The target is bacteriohemerythrin from Geobacteraceae: MLTQWRDDMATGSEAIDRQHQELLRRVDDLLKGAKSRRGAEEIGRLMWFLKKYVRWHFRDEEKLQLESGFPGYQAHKHQHEIFFREVLRLESLHTEQGDNTLMIVAVITAMCEWLRSHFNKLDKEFIDYLKATGQDQGSGGSDGHGNDNGNGELH

The starting design is a 65-residue minibinder: NIMTQAERTKAALKKAQALRAELQNDFDDYFAQGDYPSAAFFKILVEAMDEAIKLAEDRIKELEQ

Structure prediction before any mutation:
Amino acid sequence: MLTQWRDDMATGSEAIDRQHQELLRRVDDLLKGAKSRRGAEEIGRLMWFLKKYVRWHFRDEEKLQLESGFPGYQAHKHQHEIFFREVLRLESLHTEQGDNTLMIVAVITAMCEWLRSHFNKLDKEFIDYLKATGQDQGSGGSDGHGNDNGNGELH
Amino acid sequence: NIMTQAERTKAALKKAQALRAELQNDFDDYFAQGDYPSAAFFKILVEAMDEAIKLAEDRIKELEQ
Repeated sequence: MLTQWRDDMATGSEAIDRQHQELLRRVDDLLKGAKSRRGAEEIGRLMWFLKKYVRWHFRDEEKLQLESGFPGYQAHKHQHEIFFREVLRLESLHTEQGDNTLMIVAVITAMCEWLRSHFNKLDKEFIDYLKATGQDQGSGGSDGHGNDNGNGELH
Repeated sequence: NIMTQAERTKAALKKAQALRAELQNDFDDYFAQGDYPSAAFFKILVEAMDEAIKLAEDRIKELEQ
């Protein structure tokens, strides 16, 4: 079983902690499905939920960048679109080959690679912009819709 | 280029191992800086990669029986 959430992982931000918990759950569901050799329909449904979560995260981030006037908004939005197309391509390619294990490993690896780059780059560029423009006081609508996104119906 | 399923899985394993090493370095850096929220995020990614690596390793054993 993938590592469960522990209190020492808490950041003090409920929104960030919920995103981490949801990411853990989605990856764990995919890995359990691949290990159990469950049918393609179940893995397809789990991939659908994962893709929905990633799209929601992109929209939330793009909203914050747009509202702050971040000049890198269009370039980051384009990178989000490229990444989502890559996830779809990997899913289609490996599903056609009939090896769900290879597909899961490839998608999780691509996802973690993108998340690494996005987190490190976005934090640097966006935080630097907020500091340079005096928007780094932690006020405002950065938390607009993080509480209700996708948590209510995922099983 | 025509690759077998085992060859494709070994390539995926190698890529996952390389990424896991990079994620571990990111975790170590954030932890040393005292940025525990960022370190926790990268710890999740390291653990996800550990599980993916194990899954790939098990699959390679199955394909090579």

The site is mostly helical. Target Leu24, Leu31, Val105, Cys112, Leu115 and Phe119 provide nonpolar surface, alongside charged residues such as Arg37, Asp99 and Arg116. Two binder helices lie against it. All structures and outcomes here are computed, not measured. Each mutant is made from and compared with the reference, the best design so far.

## Mutant 1

Glu47Asn replaces a helix 2 glutamate that only grazes target Leu2. The prediction: no change in binding. Asn47 has no steady partner, suggesting that the position contributes little.

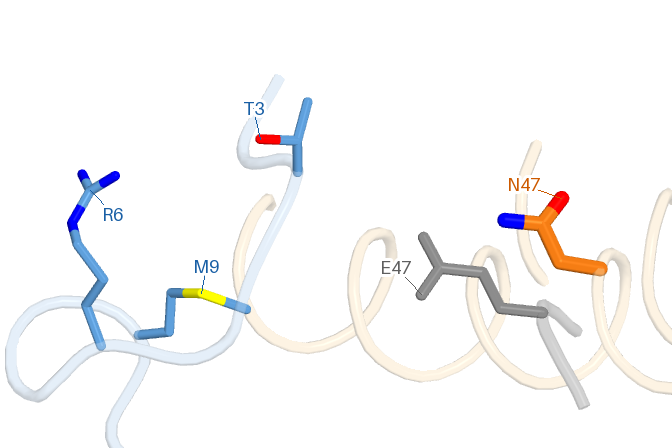
Glu47Asn near target Thr3, Arg6 and Met9, with the old side chain gray, the new one orange and target residues blue. Each close-up shows one of several predicted models, with close polar atoms joined by dashes; the text follows the consensus of the predictions, so the two can differ.

## Mutant 2

Met49Phe + Leu55Ile + Glu62Asp alters helix 2, where Met49 contacts target Thr109 and Cys112, Leu55 meets target Ala34, and Glu62 pairs with target Arg37. Predicted engagement likely fades. Phe49 adds target Ile108 and Ile55 keeps its partner, but the shorter Asp62 loses the salt bridge, and binder Ala56 leaves target Val105. Any of the three substitutions could be responsible.

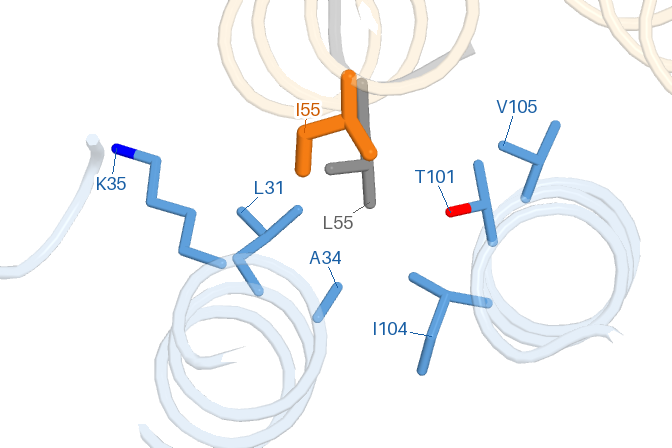
Leu55Ile among target Leu31, Ala34 and Val105.

## Mutant 3

Glu22Gln + Arg59Tyr + Glu62Arg replaces residues that form salt bridges with target Arg116, Asp99 and Arg37, respectively. In the model, the set appears neutral. All three bridges go, though Gln22 stays against target Arg116 and Tyr59 against target Thr101. These charge pairs seem dispensable.

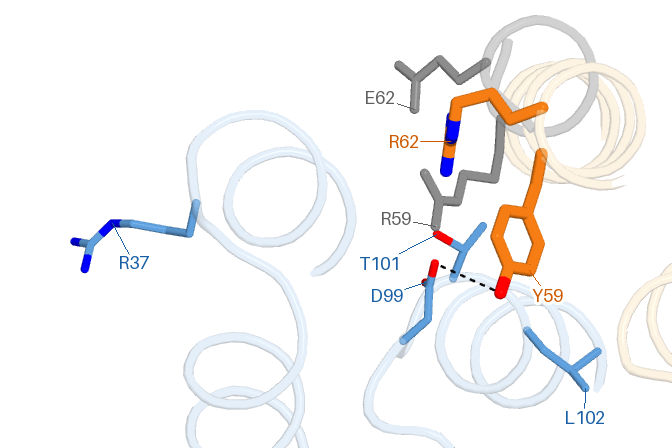
Arg59Tyr + Glu62Arg beside target Arg37, Asp99 and Thr101.

## Mutant 4

Arg59His changes only the partner of target Asp99 and Thr101. The result: no change in predicted binding. His59 touches both and hydrogen-bonds to the aspartate, perhaps standing in for the salt bridge.

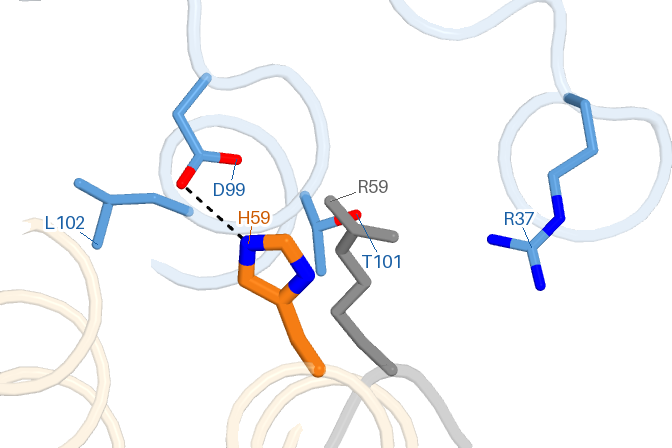
Arg59His beside target Asp99 and Thr101.

## Mutant 5

In Leu45Phe + Glu47Ser + Glu51Tyr, the leucine originally contacts target Leu115, Glu47 brushes target Leu2, and Glu51 meets target Leu2, Leu31 and Lys35. Modelled engagement likely remains steady. The binder shifts: Phe45 adds target Phe119, and Tyr51 moves to target Ile43, giving up the Lys35 salt bridge. Gains may offset losses.

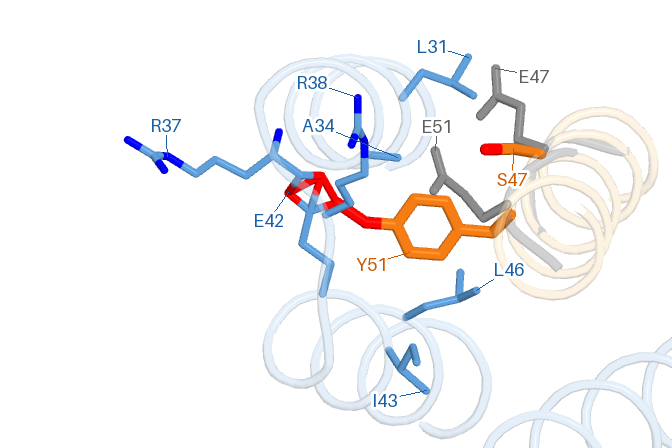
Glu47Ser + Glu51Tyr near target Leu31 and Ile43, with the old binder laid onto the new pose.

## Mutant 6

Phe41His swaps a helix 2 ring that sits against target His20, Leu115 and Phe119. The computed effect appears neutral. His41 retains only target Phe119, so a smaller, more polar ring seems tolerable.

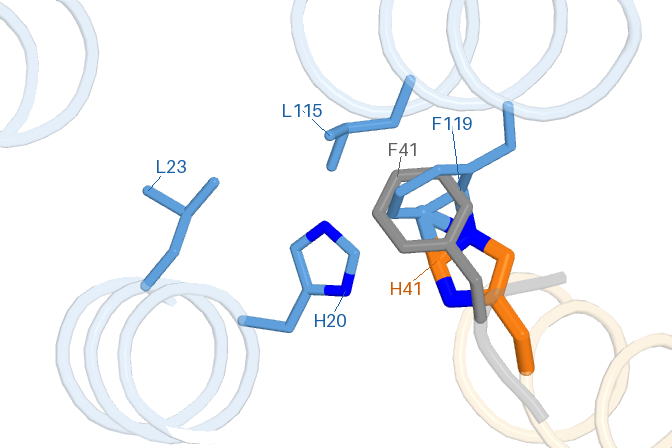
Phe41His among target His20, Leu115 and Phe119.

## Mutant 7

Leu23His replaces a helix 1 leucine resting on target Arg116. The prediction: a better binder, and the new reference. His23 keeps that contact, while binder Tyr30 gains target Phe119, binder Ile44 gains target Trp5, and binder Ser38 hydrogen-bonds to target Lys124. The histidine's own contacts do not explain the gain; it may help seat both helices.

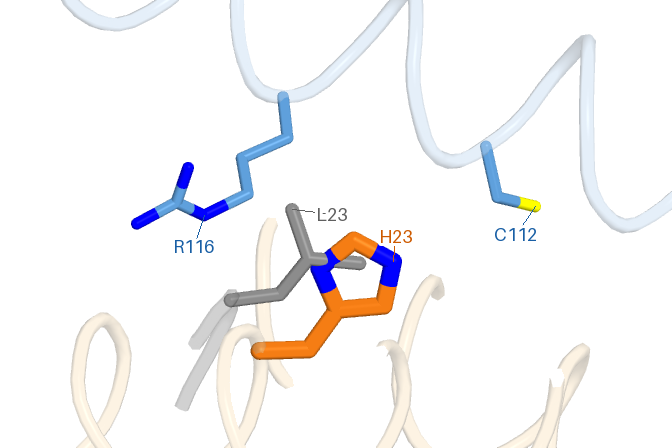
Leu23His beside target Cys112 and Arg116.

## Mutant 8

Arg8Tyr + Phe41Asn + Glu51Tyr spans both helices. Arg8 contacts target Gln97 and Leu102, Phe41 now nestles among target Trp5, His20, Leu24, Leu115 and Phe119, and Glu51 meets target Leu31. Predicted engagement likely fades sharply. The pose shifts, Tyr8 lacks the hydrogen bond to target Gln97, and Asn41 keeps only target Phe119. A small amide probably suits this largely nonpolar patch poorly, though its effect is not isolated.

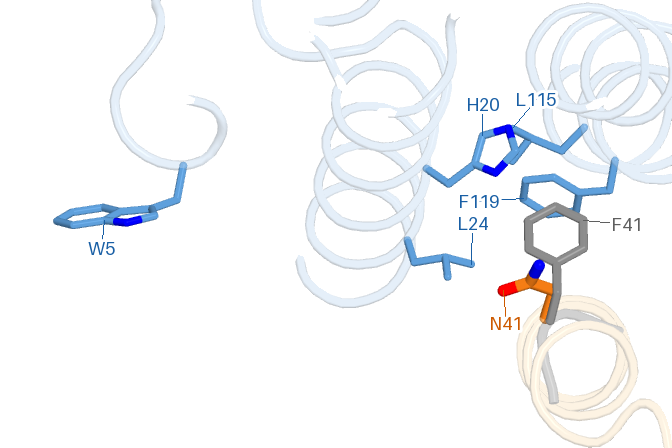
Phe41Asn among target Trp5, Leu24, Leu115 and Phe119.

## Mutant 9

Ala12Ser + Ser38Ala + Ala48Gly changes small residues: Ala12 skims target Leu102 and Val105, Ser38 meets target Phe119 and Lys124, and Ala48 touches target Leu2. In the model, the set appears to compromise binding severely. No reliable placement emerges, so new contacts are unknown. Serine and especially glycine favor helices less than alanine does, which may contribute.

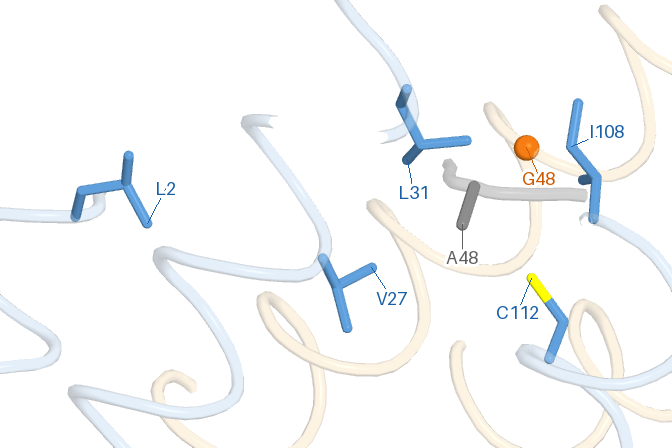
Ala48Gly near target Leu2, Val27, Leu31 and Cys112.

## Mutant 10

Phe41Leu + Phe42Leu + Glu62Asp replaces the ring in the nonpolar patch, its neighbor on target Arg116, Phe119 and Asn120, and the partner of target Arg37. The result: no change in predicted binding. Leu41 contacts target Met9 and Phe119, while Leu42 and Asp62 largely disengage. New hydrogen bonds, including one from binder His23 to the target Cys112 backbone, may compensate.

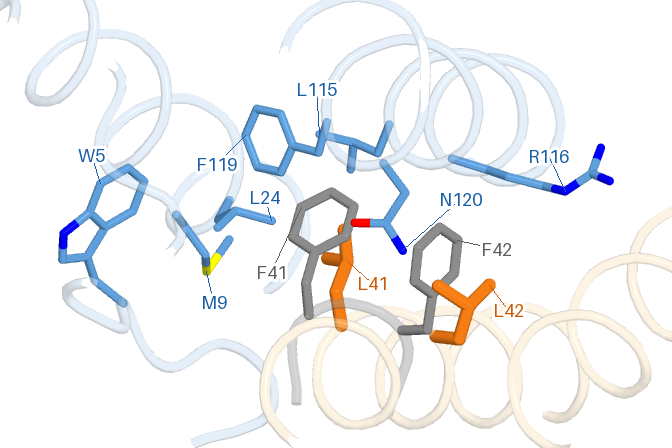
Phe41Leu + Phe42Leu near target Met9, Arg116 and Phe119.

## Mutant 11

Gln5Glu alters an early helix 1 residue in light contact with target Gln97, Gly98 and Asp99. Computed engagement likely drops steeply. Glu5 sits against the negative Asp99, and hydrogen bonds from binder Arg8 and Ser38 disappear. Since size hardly changes, charge repulsion is the probable cause.

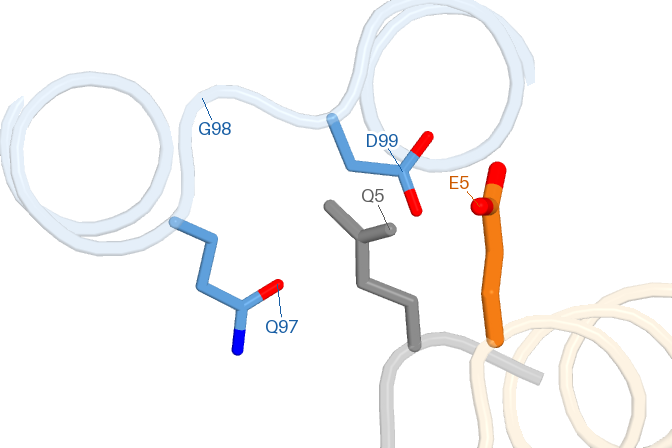
Gln5Glu beside target Gln97, Gly98 and Asp99.

## Mutant 12

Ser38Ala alone removes the hydroxyl from a residue that hydrogen-bonds to target Lys124. The modelled effect appears neutral. Ala38 loses that bond but stays on target Phe119. Mutant 9's decline therefore probably involves Ala12Ser, Ala48Gly or the combination.

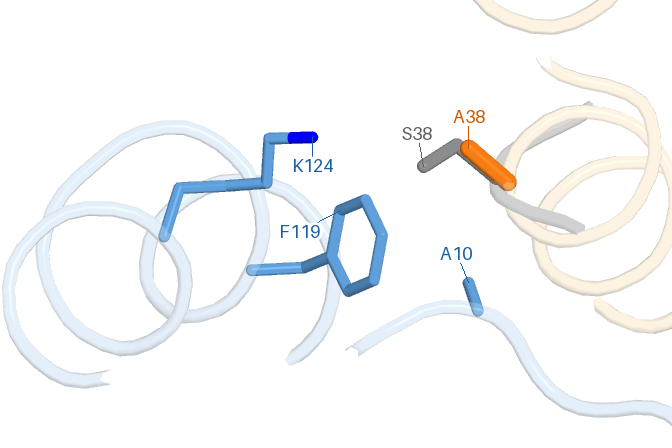
Ser38Ala beside target Phe119 and Lys124.

## Mutant 13

Tyr30Pro + Leu55Asp + Arg59Tyr replaces the tyrosine on target Phe119 and Asn120, the leucine on target Ala34, and the arginine paired with target Asp99. The prediction: a far worse binder. In a shifted pose, Pro30 loses contact and Asp55 scarcely reaches the target, though Tyr59 hydrogen-bonds to target Asp99. Proline may disrupt helix 1, and aspartate likely substitutes poorly for leucine's nonpolar packing.

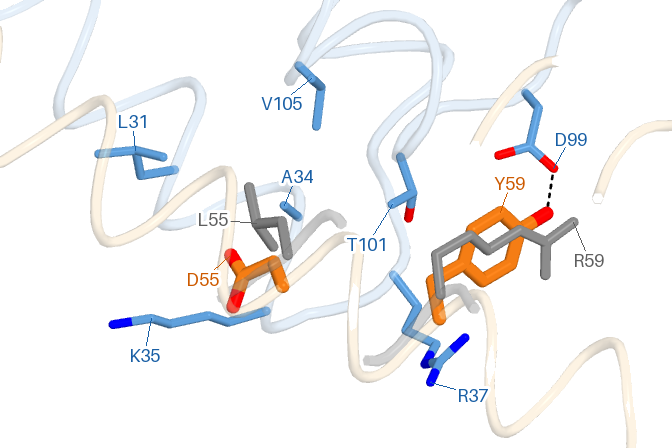
Leu55Asp + Arg59Tyr near target Ala34, Asp99 and Thr101.

## Mutant 14

In Glu22Lys + Phe31Asp + Ile44Arg, the glutamate originally pairs with target Arg116, Phe31 has no stable partner, and Ile44 contacts target Leu2, Trp5 and Leu24. Predicted engagement likely intensifies, and this mutant becomes the reference. Arg44 keeps target Leu24 and adds a salt bridge to target Asp28. Lys22 stays on target Arg116 without a bridge, Asp31 remains unengaged, and binder His23 hydrogen-bonds to the target Cys112 backbone. Arginine's long stem and charged tip plausibly suit a leucine beside an aspartate, but the three substitutions are not separated.

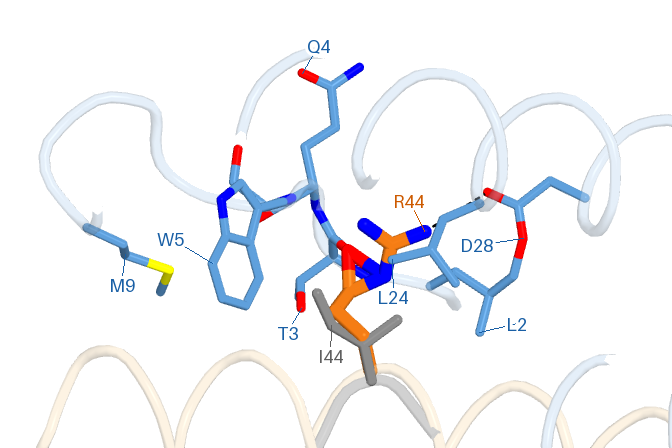
Ile44Arg among target Trp5, Leu24 and Asp28.

## Mutant 15

Ala16Lys enlarges a helix 1 residue that just reaches target Thr109. In the model, it appears to compromise binding badly. The binder adopts a different pose, with Lys16 hydrogen-bonded to target Asn100. The original arrangement probably cannot accommodate a long, charged side chain here.

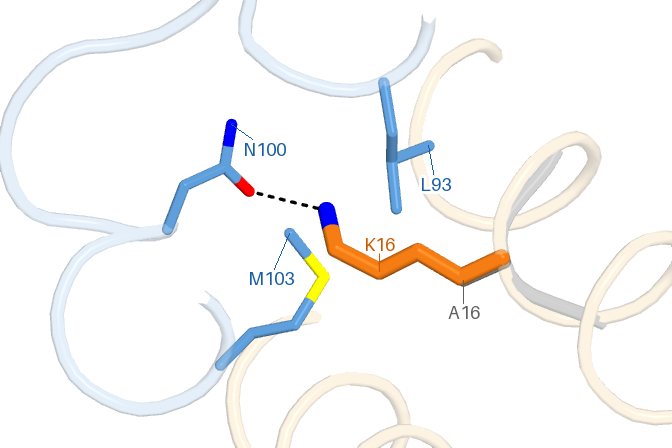
Ala16Lys near target Leu93, Asn100 and Met103, with the old binder laid onto the new pose.

## Mutant 16

Ala16Arg + Tyr30Asp + Glu47Phe changes that same alanine, the tyrosine on target Asn120 and Lys124, and an unengaged glutamate. Predicted engagement likely falls a long way. The pose is too uncertain to assign contacts. Crowding at binder position 16 would fit the lysine result, and losing Tyr30 may add to it.

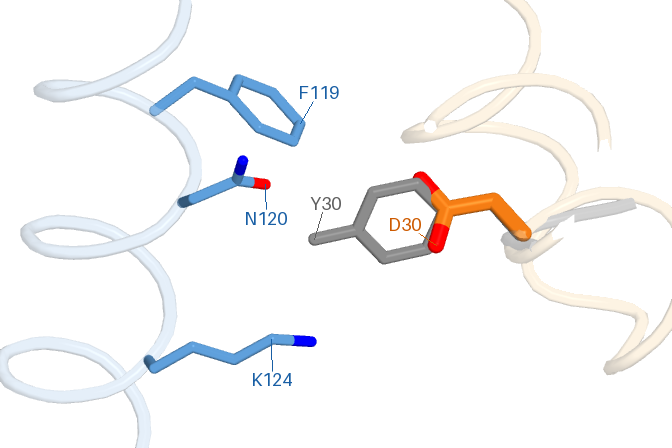
Tyr30Asp near target Phe119, Asn120 and Lys124, with the mutant laid onto the reference pose.

## Mutant 17

In Gln5Lys + Thr9Leu + Ala48Gly, the glutamine originally hydrogen-bonds to the target Gln97 backbone, Thr9 brushes target Asp99 and Leu102, and Ala48 skims target Val27, Leu31 and Cys112. The set appears to compromise predicted binding. Leu9 settles against target Thr101 and Leu102, but Lys5 loses the hydrogen bond and binder Phe41 leaves target Leu24. The missing bond or glycine's flexibility could explain the decline.

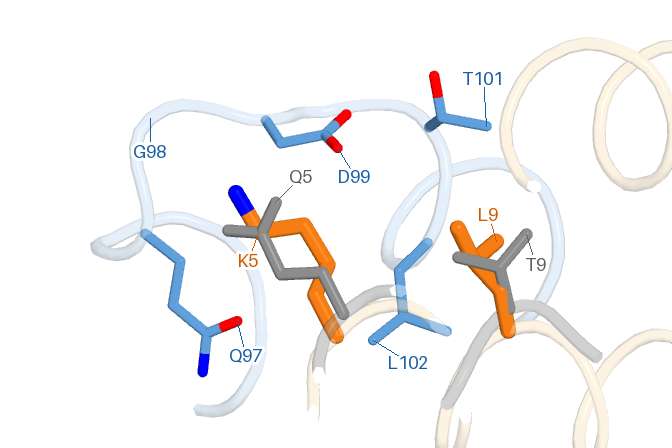
Gln5Lys + Thr9Leu near target Gln97, Asp99 and Leu102.

## What the predictions favor

The best design carries Glu22Lys + Leu23His + Phe31Asp + Ile44Arg. Its interface is confidently modelled, and it is predicted to bind far better than the start: NIMTQAERTKAALKKAQALRAKHQNDFDDYDAQGDYPSAAFFKRLVEAMDEAIKLAEDRIKELEQ

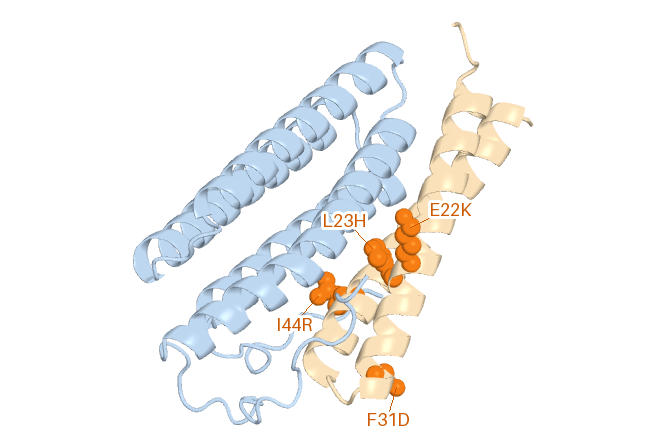
The final complex, with the target pale blue, the binder pale orange and side chains that differ from the start as orange spheres.

On binder helix 1, the predictions favor His23 against target Cys112 and Arg116, supported by nonpolar Leu19, acidic Asp26 and aromatic Tyr30. They also favor a small residue at 16 and neutral glutamine at 5, beside target Asp99.

On binder helix 2, Phe41, Phe42, Leu45 and Met49 cover the surface around target Cys112, Leu115 and Phe119, while Leu55 covers target Ala34. Position 41 tolerates histidine or, in combination, leucine. Binder Arg44, reaching target Asp28, belongs to a favored set, whereas the salt bridges from binder positions 22, 59 and 62 seem optional.

The clearest substitutions to avoid are Gln5Glu and Ala16Lys. Arginine at binder position 16, proline or aspartate at 30, asparagine at 41, glycine at 48 and aspartate at 55 are also suspect, though that evidence comes only from combined substitutions.